# Minibinder substitutions against a Persicobacter hydrolase

Target, a haloacid dehalogenase-like hydrolase from Persicobacter (possibly one domain of it): MDSTTLVIFDLDNILPPSKYMQHFIPFAFGHKPSWSQDLFFLWKKKLYDFRLISENAYQRSLIKKYFKGINLFVLEEQCKRFFLKKSNLLFPENIRNKIKFHQLLDHQIIFISSLPKNLLYFWCREQSGLILANELEEKNELLTGNLKYNSLDDTLQMHWIKQKITPEYYSEVIVYSDKKENSKEWITYRRP

Starting binder, 64 residues: MTRIRYISDNPEDQAIFALEELERRSKDKEQTIELIKIAMSFAKDDPEIAERFEKRLEEVEAEA

In silico complex, binder last:
């Protein structure tokens, strides 16, 4: 009988969303003349570093400030340029080797993240992996500055993403996590 | 019943997992050698684990 294995890479454990955004925002917007005077970026980073706002609140504040009103295709071009320039930021050699190990074993690979998938698309496409992530809200090809999954509770946001996975379809599910999680916790969220 | 395994970012745990997967797996000698070489990078700074991978590689290379 066939044995099917799913491998889940939690990208937030590989590179925290805050760290990704701290690289992406200066890359995409740092060429503008007003950037040298941008106290918002510095102030929000200080709030986050002193734990006065959560990871989710920090990410959402950056998206609202910098993405609001941006044309979707312009942002996606910036994501492509960022990927080409910073290809080892999310997937350094050791991570690429782990992905390759599972590809050679014919495991199905899914990437999960709390970041909007627009930021991650080229990274995951390079590795031929499915991405389950947040999404940017848009109206008439302009970004609103909001995320589609708009919860202030970090655990609820990842819960909604993980609900799109049906582990019962696989004989084994392997999850790369920097914290041990009880397998019953996953099953509990999947029960109707 | 689906078995769910969580693997920490601890390099030793990841390397031990890779050794276990290599024991369960593919009969293709060339593919197995490539898998071993990739897995050796998981815990490159642990000499005991490095020795286990080197022994496994020698075993596979010696197979008829």

The site combined a target strand, E172 to S177, with a helical face running from N97 to L105. The starting binder paired its own strand with the target's through backbone hydrogen bonds and set its two helices around target F101. All structures and binding effects described here were computed, not measured.

## 1. I4W/I7F/K27V/L35A

With I4W/I7F/K27V/L35A, the binder was predicted to rank above the starting design. Binder I4 had rested against target W186 and I187, whereas the larger W4 lay against P167, V173 and V175. Binder F7 preserved the strand pairing and the contacts with target I174 and Y176. In the binder's loop, V27 reached target L105, where lysine had found no regular partner. Binder A35 still met target F101, L104 and L105, and L22 replaced E21 against F101.

Added nonpolar contact may explain the gain, though no substitution was tested alone. This variant became the current lead.

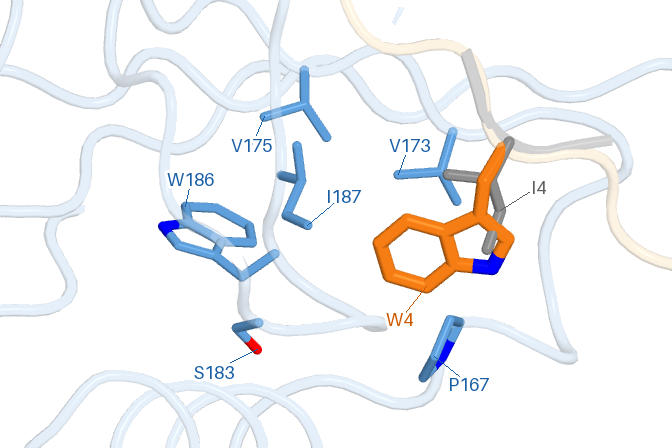
I4W near target P167, V173, V175, W186 and I187, with the old side chain gray, the new one orange and target residues blue. These views use one predicted model apiece and draw its polar contacts as dashes; the text goes by what most predictions agree on, which may be fewer bonds.

## 2. Q31F

Versus the current lead, Q31F was predicted to bind far worse. Binder Q31, in the second helix, had hydrogen-bonded to the backbone of target L104. Phenylalanine touched L104 but could not make that bond, and binder A35 lost target F101. This edge of the site, beside the acidic D106, seemed to suit a polar side chain.

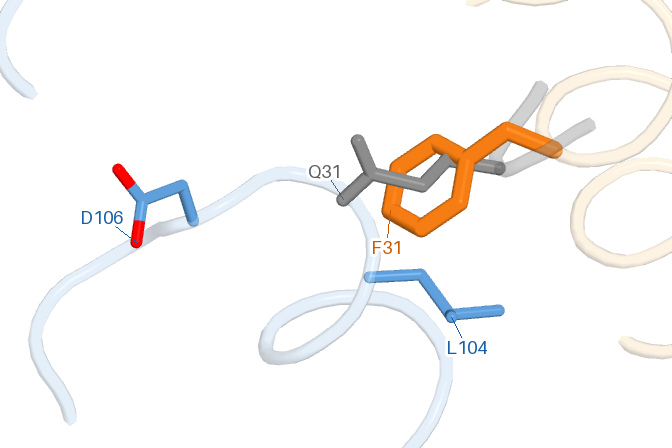
Q31F beside target L104 and D106.

## 3. T2W/Y6F/S8Y/R25I

The prediction for T2W/Y6F/S8Y/R25I was much poorer binding. Binder T2 had hydrogen-bonded to the backbone of target P167 and Y170, and Y6 had lain against V175 and W186. Binder S8 and R25 had contributed little or no contact. The variant could not be placed reliably, so its new contacts were unknown. Losing the threonine hydroxyl was one possible cause.

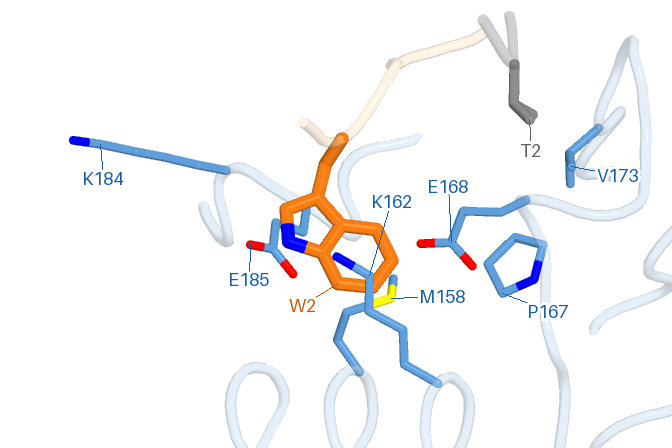
T2W overlaid on the earlier design's pose, with target M158, K162, P167 and E168.

## 4. A35V

With A35V, the binder was expected to rank far below the current lead. Binder V35, in the second helix, kept target F101 and L104 but lost L105. Binder L22 also left F101, and R3 lost a salt bridge to target E172, although R5 gained I174. Valine branches close to the backbone and suits helices less well than alanine, so it may have disturbed how this helix sat.

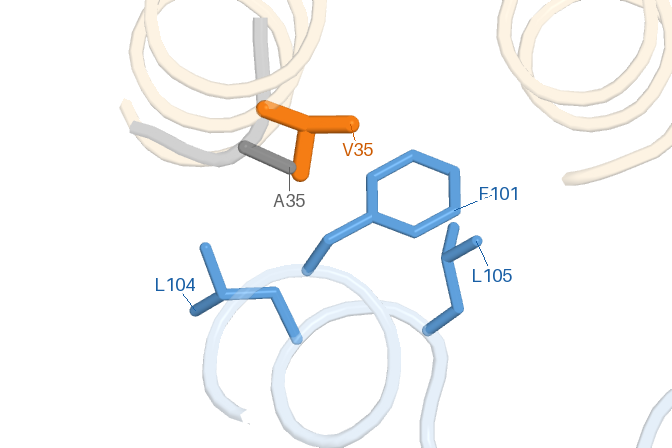
A35V facing target F101, L104 and L105.

## 5. R5D/I38M

Versus the current lead, R5D/I38M bound far worse in the prediction. Binder R5, in the paired strand, had formed a salt bridge with target E172, and I38 had leaned on N97 and K100. No dependable complex emerged. Aspartate would bring a negative charge close to E172 and is a poor strand former, but its effect was not separated from that of I38M.

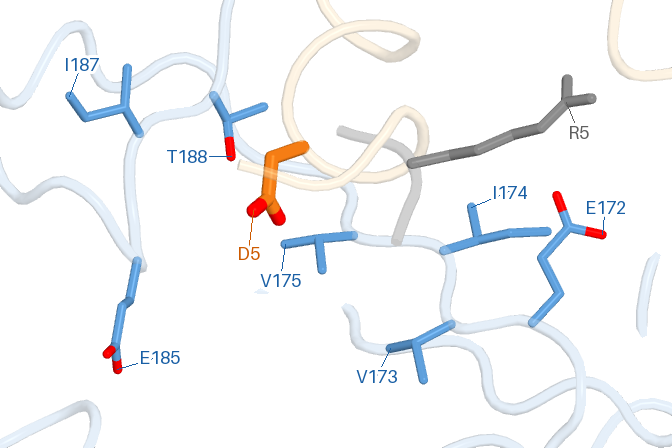
R5D overlaid on the earlier design's pose, with target E172, V173, I174 and V175.

## 6. E21L

For E21L, the computed outcome was improved binding. Binder E21, in the first helix, had held its negative charge near target E172. Leucine removed that pairing and settled against target F101, H107 and I174. The gain probably came from both relieving repulsion and filling a largely nonpolar space between the target's helix and strand. E21L joined the current lead.

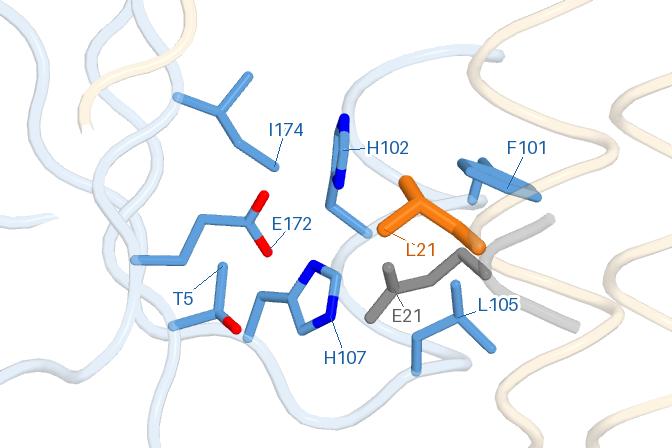
E21L among target F101, H107, E172 and I174.

## 7. T2F/S41F

With T2F/S41F, the predicted ranking fell far below the current lead. Binder F2 gave up the hydrogen bonds to the backbone of target P167 and Y170 and lay against Y189 instead. Binder F41 only grazed target N97, to which serine had hydrogen-bonded. Binder W4 gained target I187, but the salt bridge from R5 to target E172 disappeared. The rings apparently did not make up for the two lost hydroxyls.

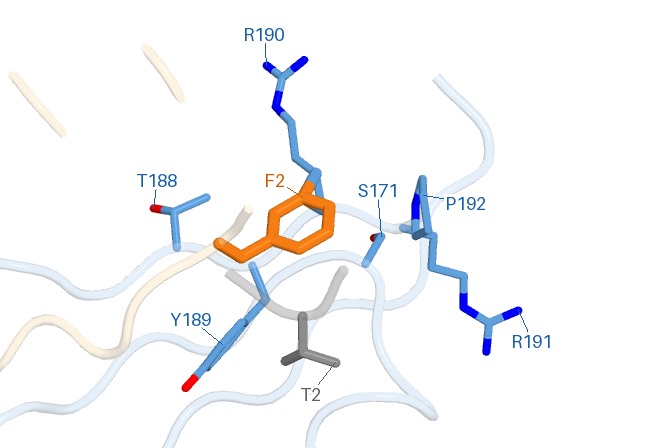
T2F near target S171, T188, Y189 and R190, with the old binder overlaid on the new pose.

## 8. E20R/A39L

Versus the current lead, E20R/A39L was expected to bind much more weakly. Binder E20 had made no persistent target contact, while A39 sat directly against target F101. The variant's position on the target was uncertain. Leucine may have crowded F101, though the charge reversal could also have mattered.

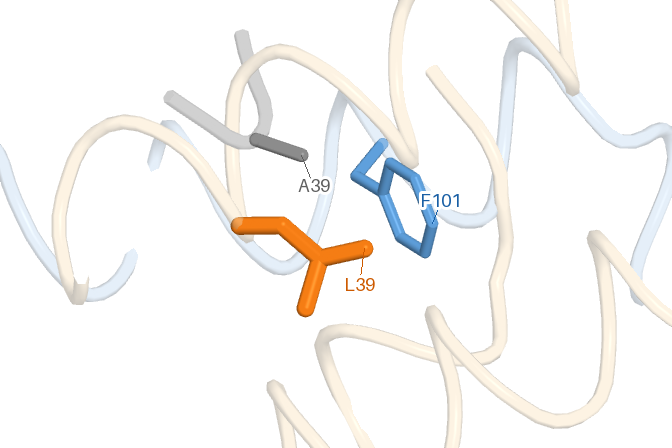
A39L overlaid on the earlier design's pose, beside target F101.

## 9. Y6V/D13E/Q14D/A39G

Y6V/D13E/Q14D/A39G left predicted binding about the same. Binder V6 retained target V175 and W186 but lost K180, and position 13 remained without a regular partner. Binder D14 formed a salt bridge with target K98 in place of glutamine's hydrogen bond, while giving up Y176. Binder G39 scarcely reached target F101. These changes may have been individually minor or may have offset each other, and none was kept.

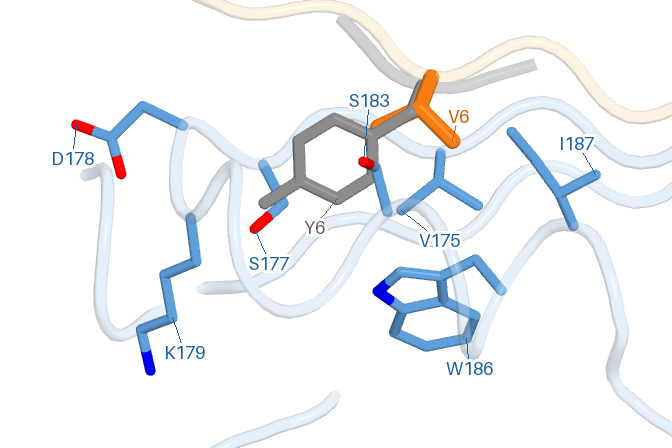
Y6V near target V175, W186 and I187.

## 10. R5K/R24D

With R5K/R24D, the binder was predicted to rank well below the current lead. Binder R5 and R24, from the strand and first helix, had both formed salt bridges with target E172. The variant had no trustworthy placement. Lysine conserved the positive charge, whereas aspartate reversed it and could repel E172, making R24D the likelier cause on chemical grounds.

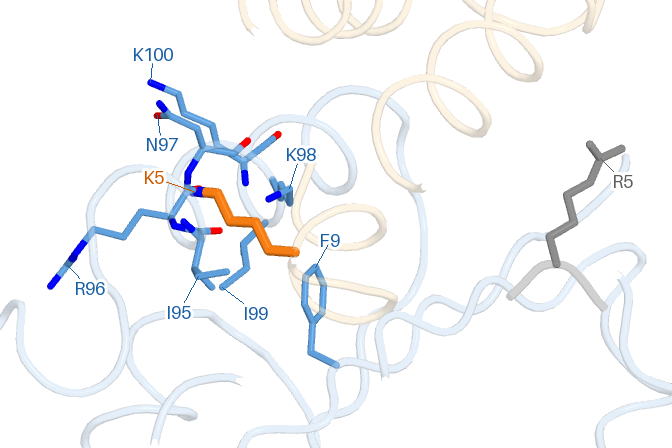
R5K overlaid on the earlier design's pose, with target R96, N97, K98 and K100.

## 11. F7W/D13Y/A35L/A39I

Versus the current lead, F7W/D13Y/A35L/A39I had far weaker modelled binding. Binder F7 had lain against target I174 and Y176, A35 and A39 had both met F101, and D13 had lacked a consistent contact. No reliable binding arrangement was found. Every substitution added bulk, so crowding was plausible. Leucine had occupied position 35 in the starting design, however, and no single change could be blamed.

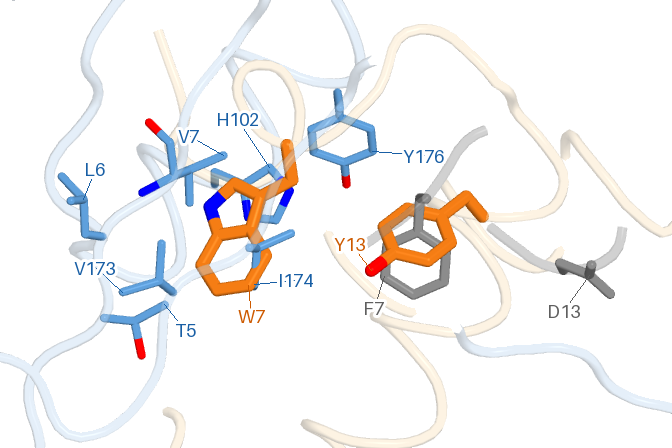
F7W and D13Y overlaid on the earlier design's pose, with target H102, V173, I174 and Y176.

## 12. F7M/Q31K

The prediction for F7M/Q31K was improved binding. Binder M7 kept target Y176 and the backbone bond to V175, exchanged I174 for I187, and lost the backbone bond to S177. Binder K31 traded glutamine's hydrogen bond to target L104 for a salt bridge with D106. Elsewhere, binder R5 gained target I174 and I187, and S8 gained W186. Binder W4, L21 and I38 lost target W186, H107 and F101, respectively.

The new charge pair and a closer fit of flexible methionine near I187 could each have helped. Both substitutions entered the current lead.

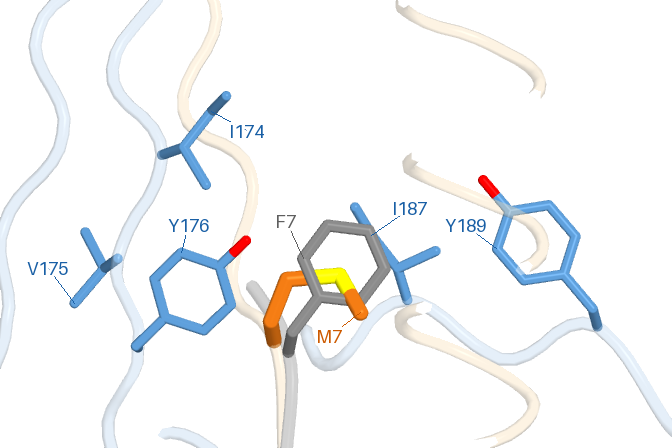
F7M among target I174, V175, Y176 and I187.

## 13. R5K/F17W/R24Q/F42T

With R5K/F17W/R24Q/F42T, the binder ranked far below the current lead in the prediction. Binder K5 kept the strand pairing and the salt bridge to target E172, but Q24 only brushed E172. Binder F17 had covered target I174, I187 and Y189, and F42 had covered N97, K98 and F101. Neither replacement held a lasting contact.

Binder Y6 also lost its backbone bond to target I187, M7 and S8 lost their contacts with I187 and W186, and K31 gained L104. The loss of two aromatic anchors and a salt bridge probably accounted for the drop.

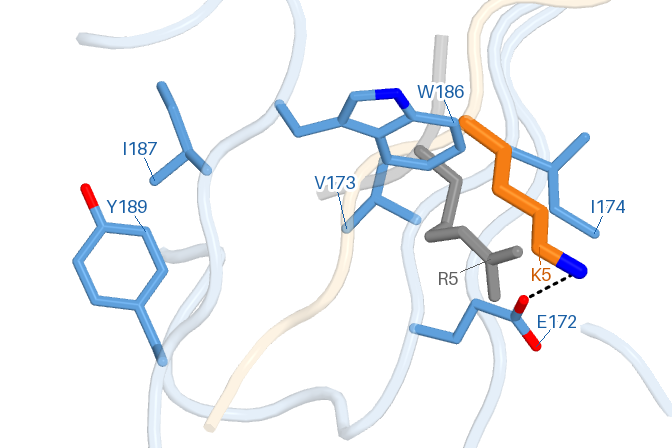
R5K near target E172, V173, I174 and I187.

## 14. I38V

Versus the current lead, I38V was predicted to bind about equally well. Binder V38, in the second helix, retained target N97 and K100 and added F101. Farther away, binder S8 lost target W186 and D13 lost T188. Either branched nonpolar residue seemed adequate here, and isoleucine stayed.

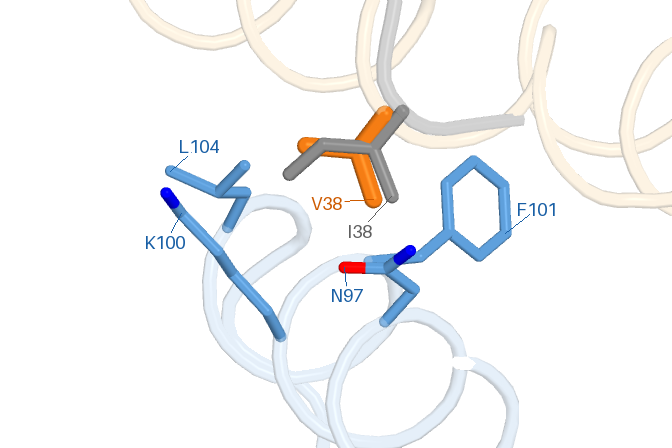
I38V facing target N97, K100, F101 and L104.

## 15. W4E/F17M/A18R/L21Y

For W4E/F17M/A18R/L21Y, the computed outcome was much poorer binding. Binder W4 had nestled among target M158, K162, I165, P167, V173 and V175. In the first helix, F17, A18 and L21 had together covered target F101, I174, I187 and Y189. The variant could not be positioned with confidence. Charges at positions 4 and 18 would suit these mostly nonpolar surfaces poorly, and tyrosine might crowd the space leucine filled, but the effects were not separable.

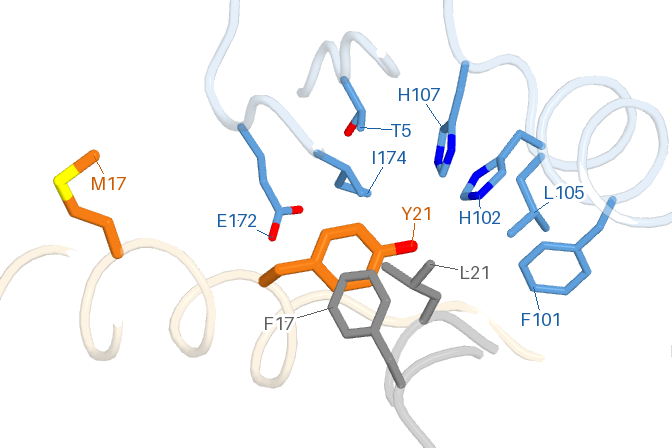
L21Y and F17M overlaid on the earlier design's pose, with target F101, H107, E172 and I174.

## 16. R5K

With R5K alone, the binder was expected to rank alongside the current lead. Binder K5 preserved the backbone bonds to target V173 and V175 but lost arginine's salt bridge to E172 and its contacts with I174 and I187. Binder L21 regained target H107. Those arginine contacts therefore appeared dispensable, which pointed to the accompanying substitutions as the main liabilities in variants 10 and 13. Arginine was retained.

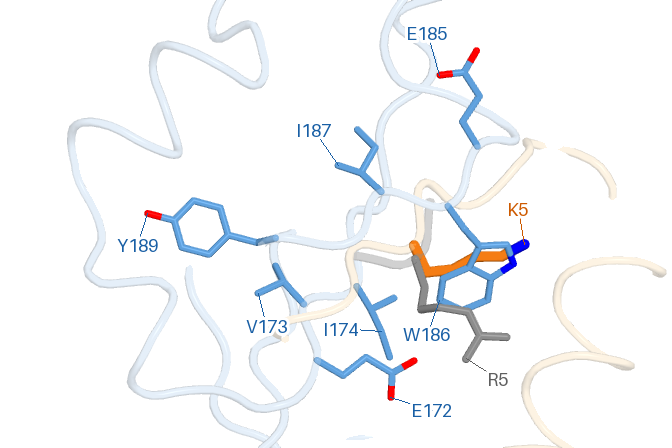
R5K beside target E172, I174, I187 and Y189.

## Final design and target preferences

The best design was variant 12: MTRWRYMSDNPEDQAIFALELLERRSVDKEKTIEAIKIAMSFAKDDPEIAERFEKRLEEVEAEA

It carried I4W/I7M/E21L/K27V/Q31K/L35A relative to the start. It was predicted to bind far better than the starting design, with a confidently modelled interface.

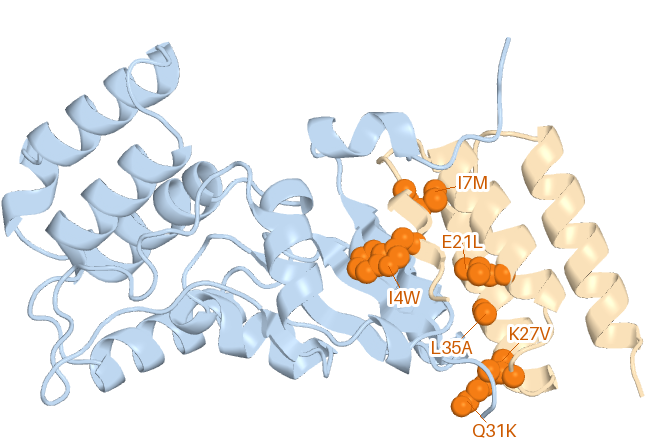
The final complex, with the target pale blue, the binder pale orange and side chains that differ from the start shown as orange spheres.

The predictions favored a binder strand paired along target S171 to V175 and with I187, flanked by nonpolar side chains. Binder W4 filled the patch around target P167, V173 and V175, while F17 and F42 covered the I174/Y189 and F101 surfaces. Leucine in place of glutamate at binder position 21 was the clearest single gain. Alanine suited binder positions 35 and 39 against target F101, and position 38 accepted isoleucine or valine.

Around that core, the predictions favored polar partners: hydroxyls at binder positions 2 and 41, R24 and either arginine or lysine at position 5 near target E172, and K31 beside target D106. They argued against acidic residues near E172, aromatic rings in place of the rim's hydrogen-bonding side chains, and extra bulk at positions 35 and 39. Among those liabilities, only E21, F31 and V35 were tested through single substitutions, so the others remained inferences from combined changes.